# Designing a nanobody against a bacterial polyvalent protein-associated domain

The target is a bacterial large polyvalent protein-associated domain-containing protein.

Target sequence: MDEDIFGKKDNSFNYQMLSRLKQDCNYFLGNGNRSERSLWAGSVDGQIAEMKSLWEQFSEDEKPEWLTYEEILDYEKKMKQDELKEEDK

Starting nanobody, numbered sequentially along the chain: QVQLVESGGGLVQAGGSLRLSCAASGSTSRLRIMGWYRQAPGKERELVAAIDLRFGLTYYADSVKGRFTISRDNAKNTVYLQMNSLKPEDTAVYYCAARKLLSRFTYWGQGTQVTVSS

In silico complex, binder last:
């Protein structure tokens, strides 16, 4: 009786999906030049919503060590910033 | 509203192959994840394979890795499960499942029986 197609004992796919969502965010903020086309969800708002939703589905003991909720909020802040250009580094 | 229709199930000898299909119809434009569950008598339903429809990320249960392949045809809104080297323990009802973007609601097919005789 699975309330979620991809939950429970088979968290492996959900970890992979969450990792992919994070990777898309990193690309968006870096070499992706803030293009929403590279995001799995197709928009910043959708991407963040999916990450939060998927992260919240894990029980407290199963939250990934490589992604905290605070980091998701940080992605949200950075991805919604109105920046015209990544700067020189 | 999404409808999922499975086909391709049946009776097969151990070592044989079957290909399951799951065609999605209705409001399919926001579907993002599809997959296959199976349930044998007296057991809990288990996820067998899944695929994300945007970029093709796949998942396989350990018990089927190397033998089963999930694939998609987005033009037909259809996913396939190629099942090779079938074993009697693969006998189960196989269910297609799907999820839309930003939704926890799971659409389920009616199931198709796969029976592997020894």

All structures and binding effects here come from computation rather than measurement.

## 1. What happens when all three CDRs change?

With valine in place of Ile33, tyrosine in place of Phe55 and tyrosine in place of Thr106, the nanobody is a poorer predicted binder. In the starting design, our baseline, Ile33 (CDR1) rests on the target's Phe6, Phe13 and Trp40. Phe55 (CDR2) meets target Arg20, Leu39 and Trp40, while Thr106 (CDR3) hydrogen-bonds to the backbone of target Ile5. The mutant has no reliable pose, and no single mutation can be blamed.

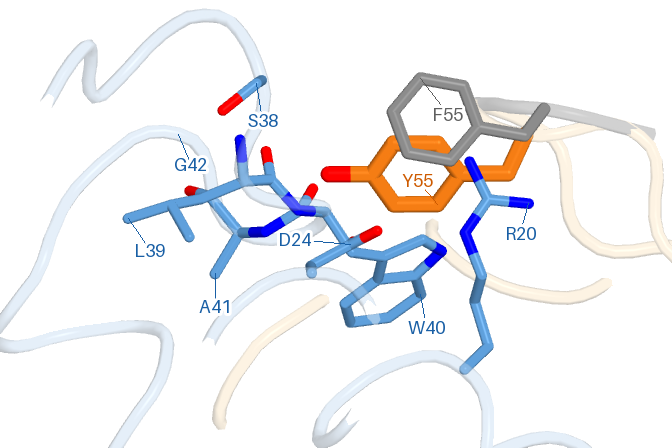
Tyrosine (orange) in place of Phe55 (gray), overlaid on the earlier pose, with target residues including Arg20, Leu39 and Trp40 in blue. Each close-up shows one of several predicted models, with close polar atoms joined by dashes; some don't hold up in repeat predictions, and the text doesn't count them.

## 2. How does tyrosine at 55 fare with histidine at 106?

Tyrosine in place of Phe55 and histidine in place of Thr106 make the nanobody much more likely to bind, by the model. Tyr55 lies along a target helix, touching Met17, Arg20, Leu21 and Asp24, and still reaches Trp40. It hydrogen-bonds to Asp24 and the Arg20 backbone, as suits a ring with a hydroxyl. His106 trades threonine's hold on target Ile5 for packing on Asp4 and a hydrogen bond to the Glu3 backbone. Either mutation could drive the gain, and both enter the baseline.

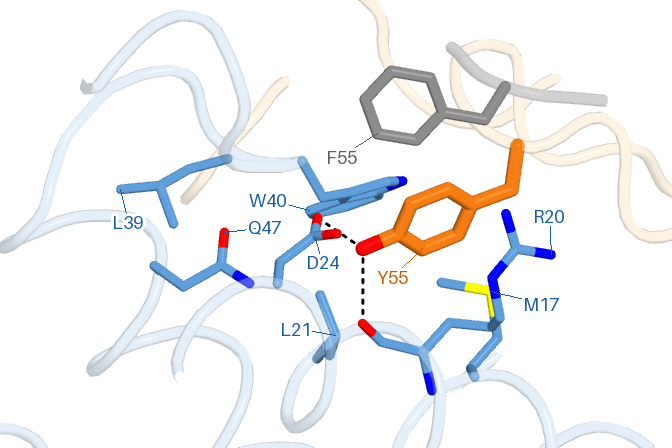
Tyrosine in place of Phe55, near target Met17, Arg20, Leu21, Asp24 and Trp40.

## 3. What does an acid do at 106?

Aspartate in place of His106 gives a much poorer predicted binder, which the model cannot place with confidence. Histidine's fit against the target's Glu3 and Asp4 is presumably lost, and a negative charge is unlikely to help beside these acidic residues.

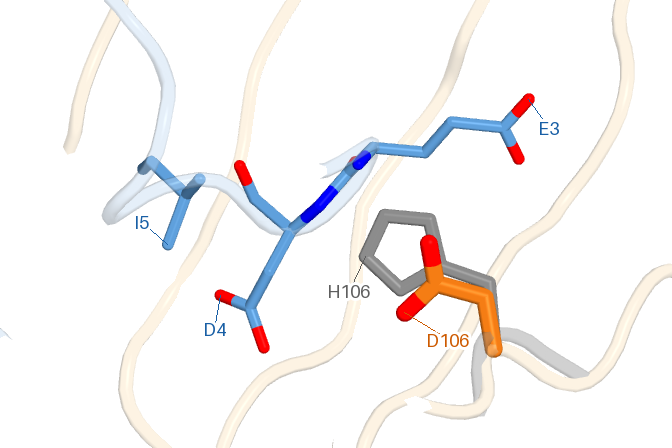
Aspartate in place of His106, overlaid on the earlier pose beside target Glu3, Asp4 and Ile5.

## 4. How does serine do at 52?

Put serine in place of Asp52 and the modelled chance of binding falls. This CDR2 aspartate touches the target's Met17 and hydrogen-bonds to Trp40. The shorter serine only grazes those residues and Phe13, so the lost hydrogen bond is a plausible cause.

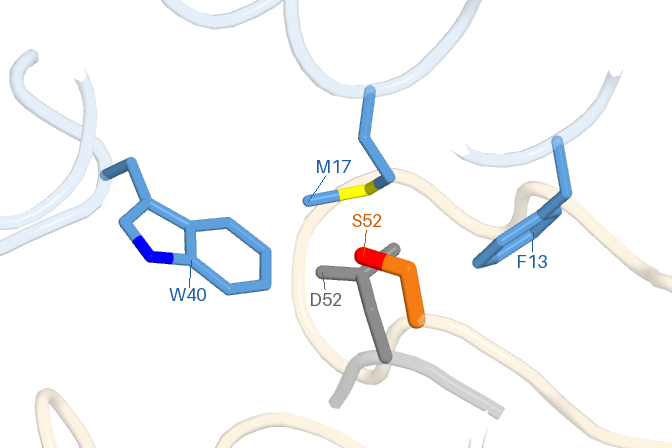
Serine in place of Asp52, with target Phe13, Met17 and Trp40.

## 5. What if the interface becomes more hydrophobic?

This mutant has phenylalanine in place of Ala50, methionine in place of Asp52 and tyrosine in place of Arg99. It is far less likely to bind, by the model, and its pose shifts. Phe50 and Met52 add packing on the target's Phe13, but Met52 lacks the hydrogen bond to target Trp40. In CDR3, Tyr99 settles on target Ile5, giving up arginine's salt bridges to Asp4 and Glu50. The added nonpolar contact seems not to repay the polar losses.

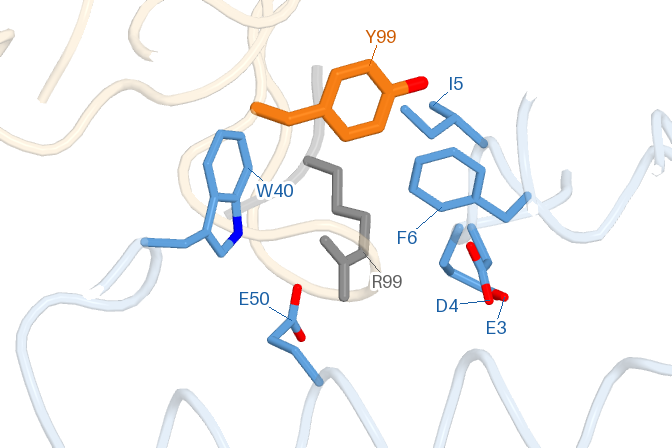
Tyrosine in place of Arg99, with target Asp4, Ile5, Phe6 and Glu50.

## 6. What about leucine at 33 and threonine at 52?

Leucine in place of Ile33, together with threonine in place of Asp52, yields a far poorer predicted binder. Leucine branches farther from the backbone than isoleucine, and here keeps contact with the target's Ile5 but loses Phe6. Thr52 leans on target Phe13 instead of engaging Met17 and Trp40. Both losses may contribute.

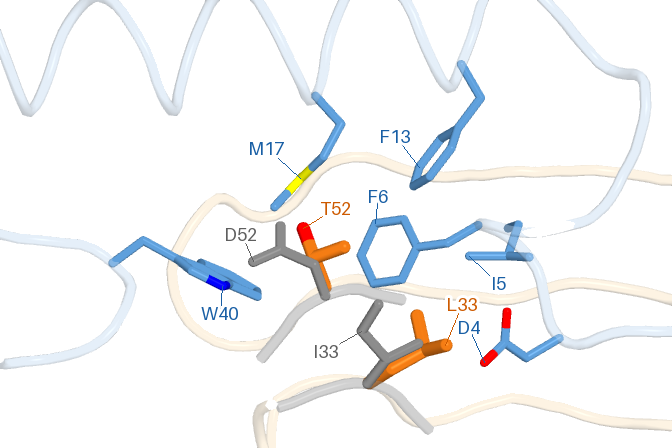
Threonine in place of Asp52 and leucine in place of Ile33, near target Ile5, Phe6, Phe13, Met17 and Trp40.

## 7. What does trimming 33 and 55 do?

With valine in place of Ile33 and phenylalanine in place of Tyr55, the model finds binding less likely. Val33 still covers the target's Ile5 and Phe6. Phe55 stays against target Arg20, Asp24 and Trp40, but loses tyrosine's hydrogen bonds and its contact with Met17 and Leu21. That makes the missing hydroxyl a suspect, though valine may share the cost.

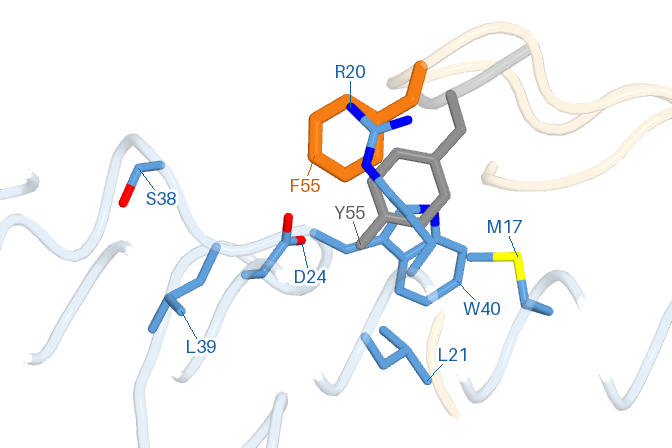
Phenylalanine in place of Tyr55, among target Met17, Arg20, Leu21, Asp24 and Trp40.

## 8. How does a larger ring do at 106?

Tyrosine in place of His106 leaves the nanobody much less likely to bind, by the model, and no dependable pose emerges. Tyrosine is neutral, so charge alone cannot explain this position's sensitivity. Histidine's compact, polar ring may simply fit better beside the target's Glu3 and Asp4.

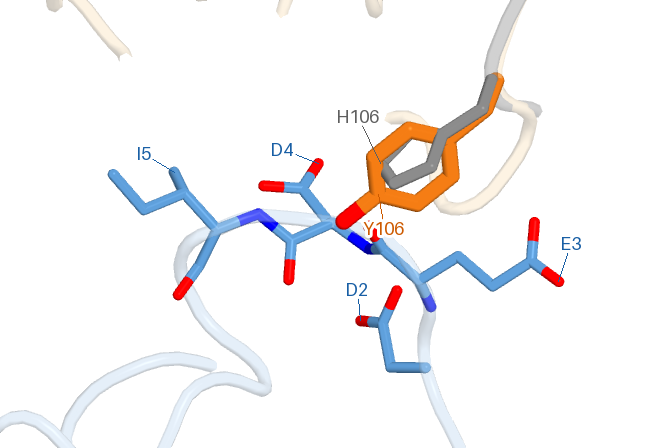
Tyrosine in place of His106, overlaid on the earlier pose near target Asp2, Glu3, Asp4 and Ile5.

## 9. What if 33, 101 and 106 change together?

Valine in place of Ile33, proline in place of Leu101 and tyrosine in place of His106 add up to a much poorer predicted binder, with an uncertain pose. In the baseline, Leu101 of CDR3 touches the target's Ala41 and Glu50. Since Tyr106 is so costly alone, this mutant says little about its other mutations.

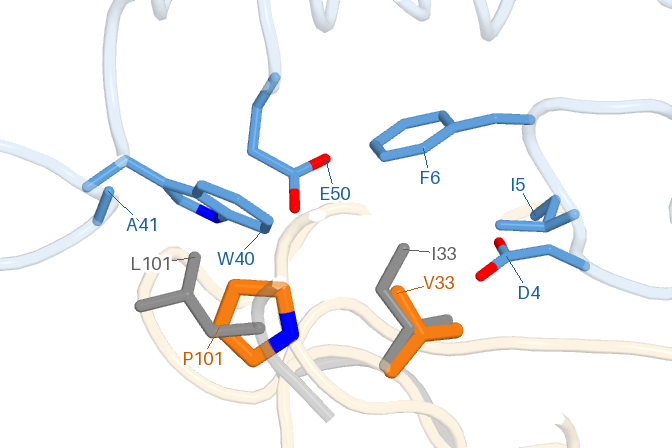
Valine in place of Ile33 and proline in place of Leu101, overlaid on the earlier pose near target Ile5, Phe6, Ala41 and Glu50.

## 10. What do rings do at 57, 58 and 101?

Here histidine is in place of Leu57, phenylalanine in place of Thr58 and tyrosine in place of Leu101. The modelled chance of binding drops sharply, and no convincing complex forms. Leu57 in CDR2 normally lies on the target's Phe13, Gln16 and Met17, while Thr58 just brushes Phe13. A polar ring at 57 may suit that largely greasy patch poorly, but the mutations cannot be separated.

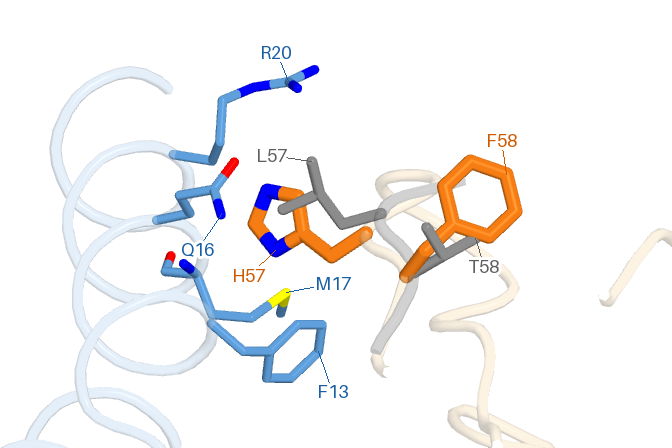
Histidine in place of Leu57 and phenylalanine in place of Thr58, overlaid on the earlier pose by target Phe13, Gln16 and Met17.

## 11. What happens without a side chain at 55?

Glycine in place of Tyr55 makes a poorer predicted binder. Tyrosine's packing and hydrogen bonds along the target helix vanish, leaving a faint contact with Arg20, which probably explains the decline. Elsewhere, the nanobody's Lys65 gains a salt bridge to target Asp10, but its Asp62 also comes near that like charge.

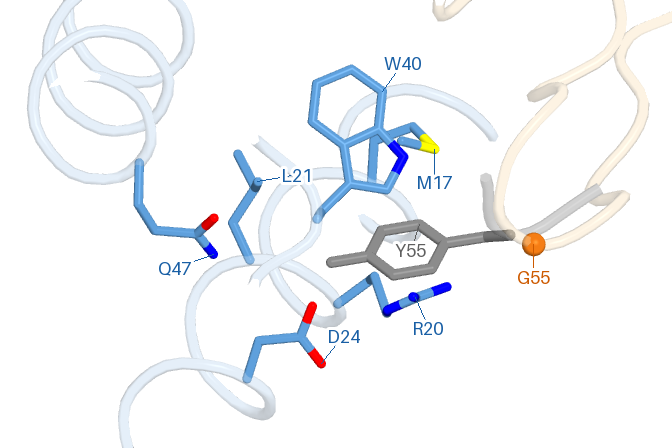
Glycine in place of Tyr55, with target Met17, Arg20, Leu21, Asp24 and Trp40.

## 12. What about changing 55, 105 and 106?

The mutant with phenylalanine in place of Tyr55, tyrosine in place of Phe105 and asparagine in place of His106 is less likely to bind, by the model. Phe55 retains the target's Arg20 and Trp40 but makes no hydrogen bonds. In CDR3, Phe105 has no stable target contact to begin with, and Tyr105 and Asn106 only skim target Glu3. The loosened grip at 55 and 106 could account for the result.

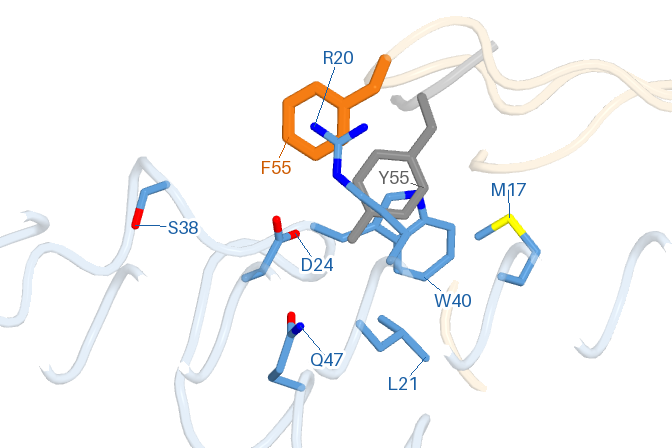
Phenylalanine in place of Tyr55, beside target Arg20, Asp24 and Trp40.

## 13. How do changes at 55, 100 and 102 combine?

Phenylalanine in place of Tyr55, leucine in place of Lys100 and histidine in place of Leu102 produce a far poorer predicted binder, without a trustworthy pose. In the baseline's CDR3, Lys100 makes no lasting target contact, whereas Leu102 sits against target Gly46 and Glu50 and hydrogen-bonds to Glu50 through its own backbone. Disturbing that arrangement may compound the loss of the Tyr55 hydroxyl.

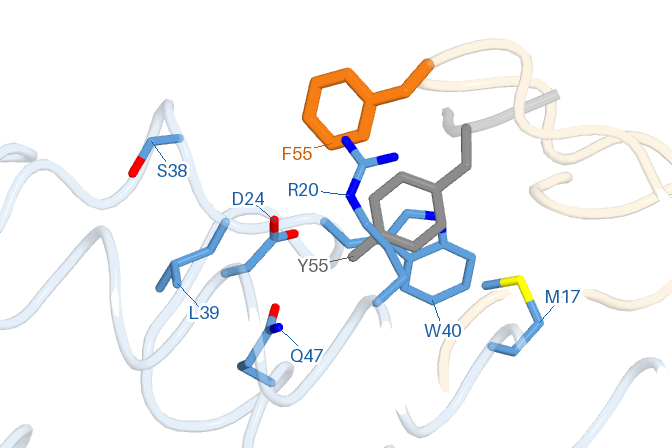
Phenylalanine in place of Tyr55, with target Met17, Arg20, Asp24 and Trp40.

## 14. What does proline alone do at 101?

With proline in place of Leu101, the nanobody is a better predicted binder. Leucine touches the target's Ala41 and Glu50, while proline nestles against Ala41 and Trp40. The nanobody's Ile33 also reaches Trp40 now. Proline rings often pack well on aromatic side chains, and this one may also stiffen CDR3 in a useful shape. Pro101 joins the baseline.

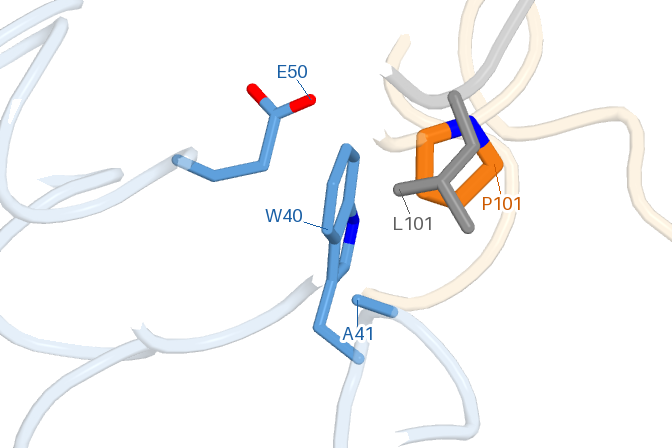
Proline in place of Leu101, with target Trp40, Ala41 and Glu50.

## 15. How does a shorter side chain do at 57?

Valine in place of Leu57 makes binding much less likely, by the model. It still touches the target's Phe13 and Gln16 but falls short of Met17. Leucine's length and nonpolar character together seem to be what this helix face needs.

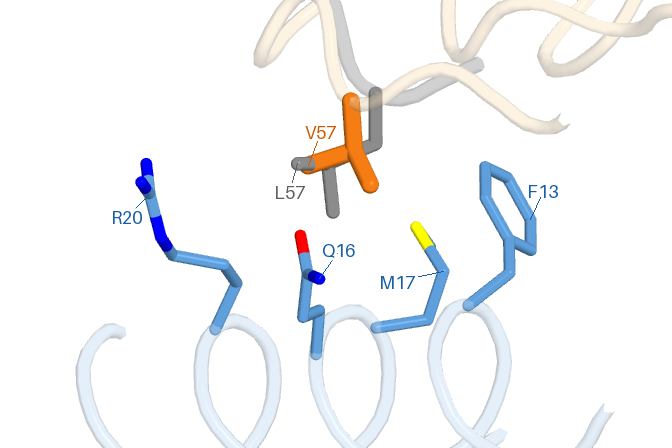
Valine in place of Leu57, facing target Phe13, Gln16, Met17 and Arg20.

## 16. What about changing 33, 55 and 100?

Combine proline in place of Ile33, phenylalanine in place of Tyr55 and leucine in place of Lys100, and the result is a much poorer predicted binder whose position is unresolved. Ile33 spans the target's Ile5, Phe6 and Trp40 in the baseline. Proline could shrink that contact and distort CDR1, though the other mutations, including the lost Tyr55 hydroxyl, may matter too.

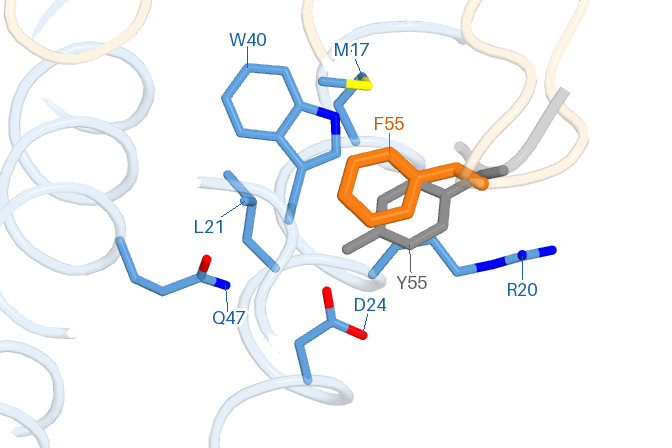
Phenylalanine in place of Tyr55, near target Met17, Arg20, Leu21, Asp24 and Trp40.

## 17. What does asparagine alone do at 106?

Asparagine in place of His106 is far less likely to bind, by the model. In this baseline, histidine only grazes the target's Asp2, and asparagine only grazes Phe6. The nanobody's Leu102 also loses touch with target Gly46, but such small changes do not explain so large a drop.

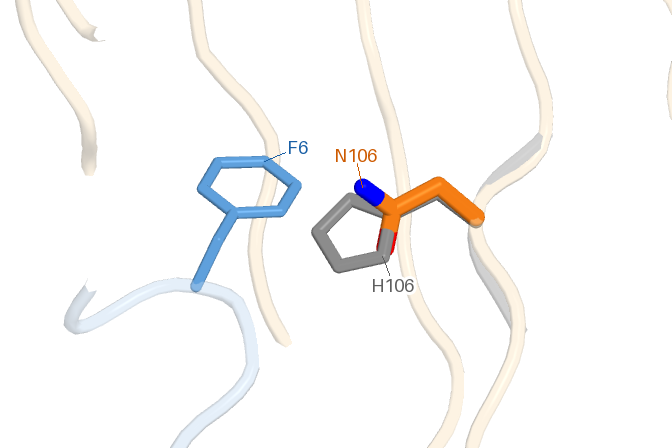
Asparagine in place of His106 near target Phe6, with the old binder overlaid on the new pose.

## 18. What happens when 58, 59 and 105 change?

Methionine in place of Thr58, serine in place of Tyr59 and arginine in place of Phe105 give a better predicted binder. In CDR2, Tyr59 packs against the target's Asp10 and Phe13, whereas Ser59 keeps Phe13 and hydrogen-bonds to Asp10. Met58 hardly touches the target and Arg105 makes no stable contact, although its charge may complement this acidic protein. The nanobody's His106 now packs on target Asp4 and Ile5. No mutation earns sole credit, and all three join the baseline.

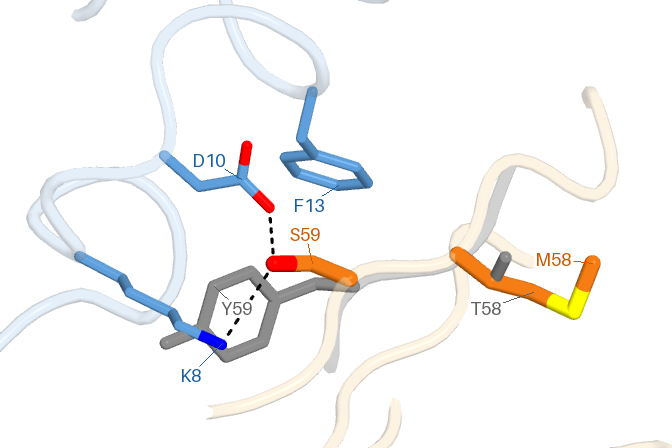
Serine in place of Tyr59 and methionine in place of Thr58, near target Lys8, Asp10 and Phe13.

## 19. What about serine at 33 with branched residues at 58 and 59?

With serine in place of Ile33, valine in place of Met58 and isoleucine in place of Ser59, the nanobody is a far poorer predicted binder, and the model settles on no clear pose. Serine offers little to the target's nonpolar Ile5, Phe6 and Trp40, and isoleucine's side chain cannot hydrogen-bond to Asp10. Either mismatch could contribute.

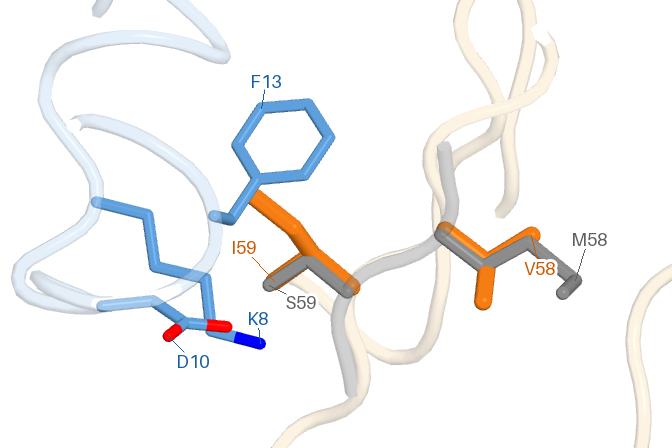
Isoleucine in place of Ser59 and valine in place of Met58, overlaid on the earlier pose near target Lys8, Asp10 and Phe13.

## What does this target want from a binder?

The best design is mutant 18, a far better predicted binder than the start, with a confidently modelled interface. It carries Tyr55, Met58, Ser59, Pro101, Arg105 and His106.

Final sequence: QVQLVESGGGLVQAGGSLRLSCAASGSTSRLRIMGWYRQAPGKERELVAAIDLRYGLMSYADSVKGRFTISRDNAKNTVYLQMNSLKPEDTAVYYCAARKPLSRRHYWGQGTQVTVSS

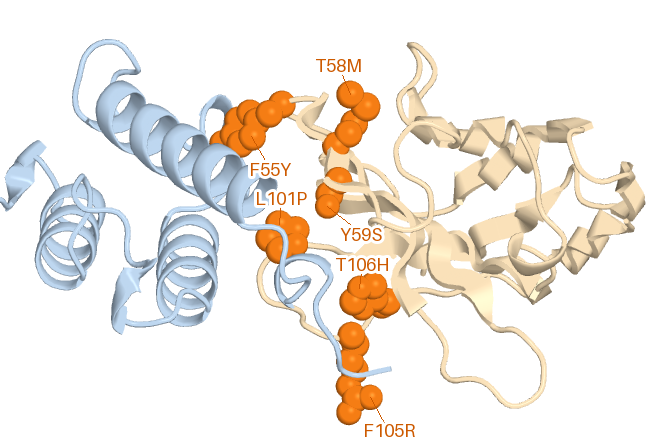
The final complex, with the target pale blue, the nanobody pale orange and side chains that differ from the start as orange spheres.

The predictions favor a binder that surrounds the target's Trp40. The nanobody's Arg32 and Arg54 pack on it and hydrogen-bond to its backbone, Asp52 adds an acidic hydrogen-bonding partner, and Pro101 contributes a compact ring. Ile33 links it to the target's nonpolar Ile5 and Phe6.

Along the target helix, the model prefers a full-length leucine at 57 to reach Met17, and a tyrosine at 55 to pack and hydrogen-bond at Arg20 and Asp24. A small hydroxyl at 59 appears to suit target Asp10, though it is never tested alone. In CDR3, Arg99 pairs with target Asp4 and Glu50, the Leu102 backbone bonds to Glu50, and histidine is the favored residue at 106, even though its contacts vary.

The predictions argue most directly against aspartate, tyrosine or asparagine at 106, valine at 57, serine at 52 and glycine at 55. With evidence only from combined mutations, they also discourage replacing Ile33, removing the Tyr55 hydroxyl, or trading the charges of Asp52 and Arg99 for hydrophobic bulk.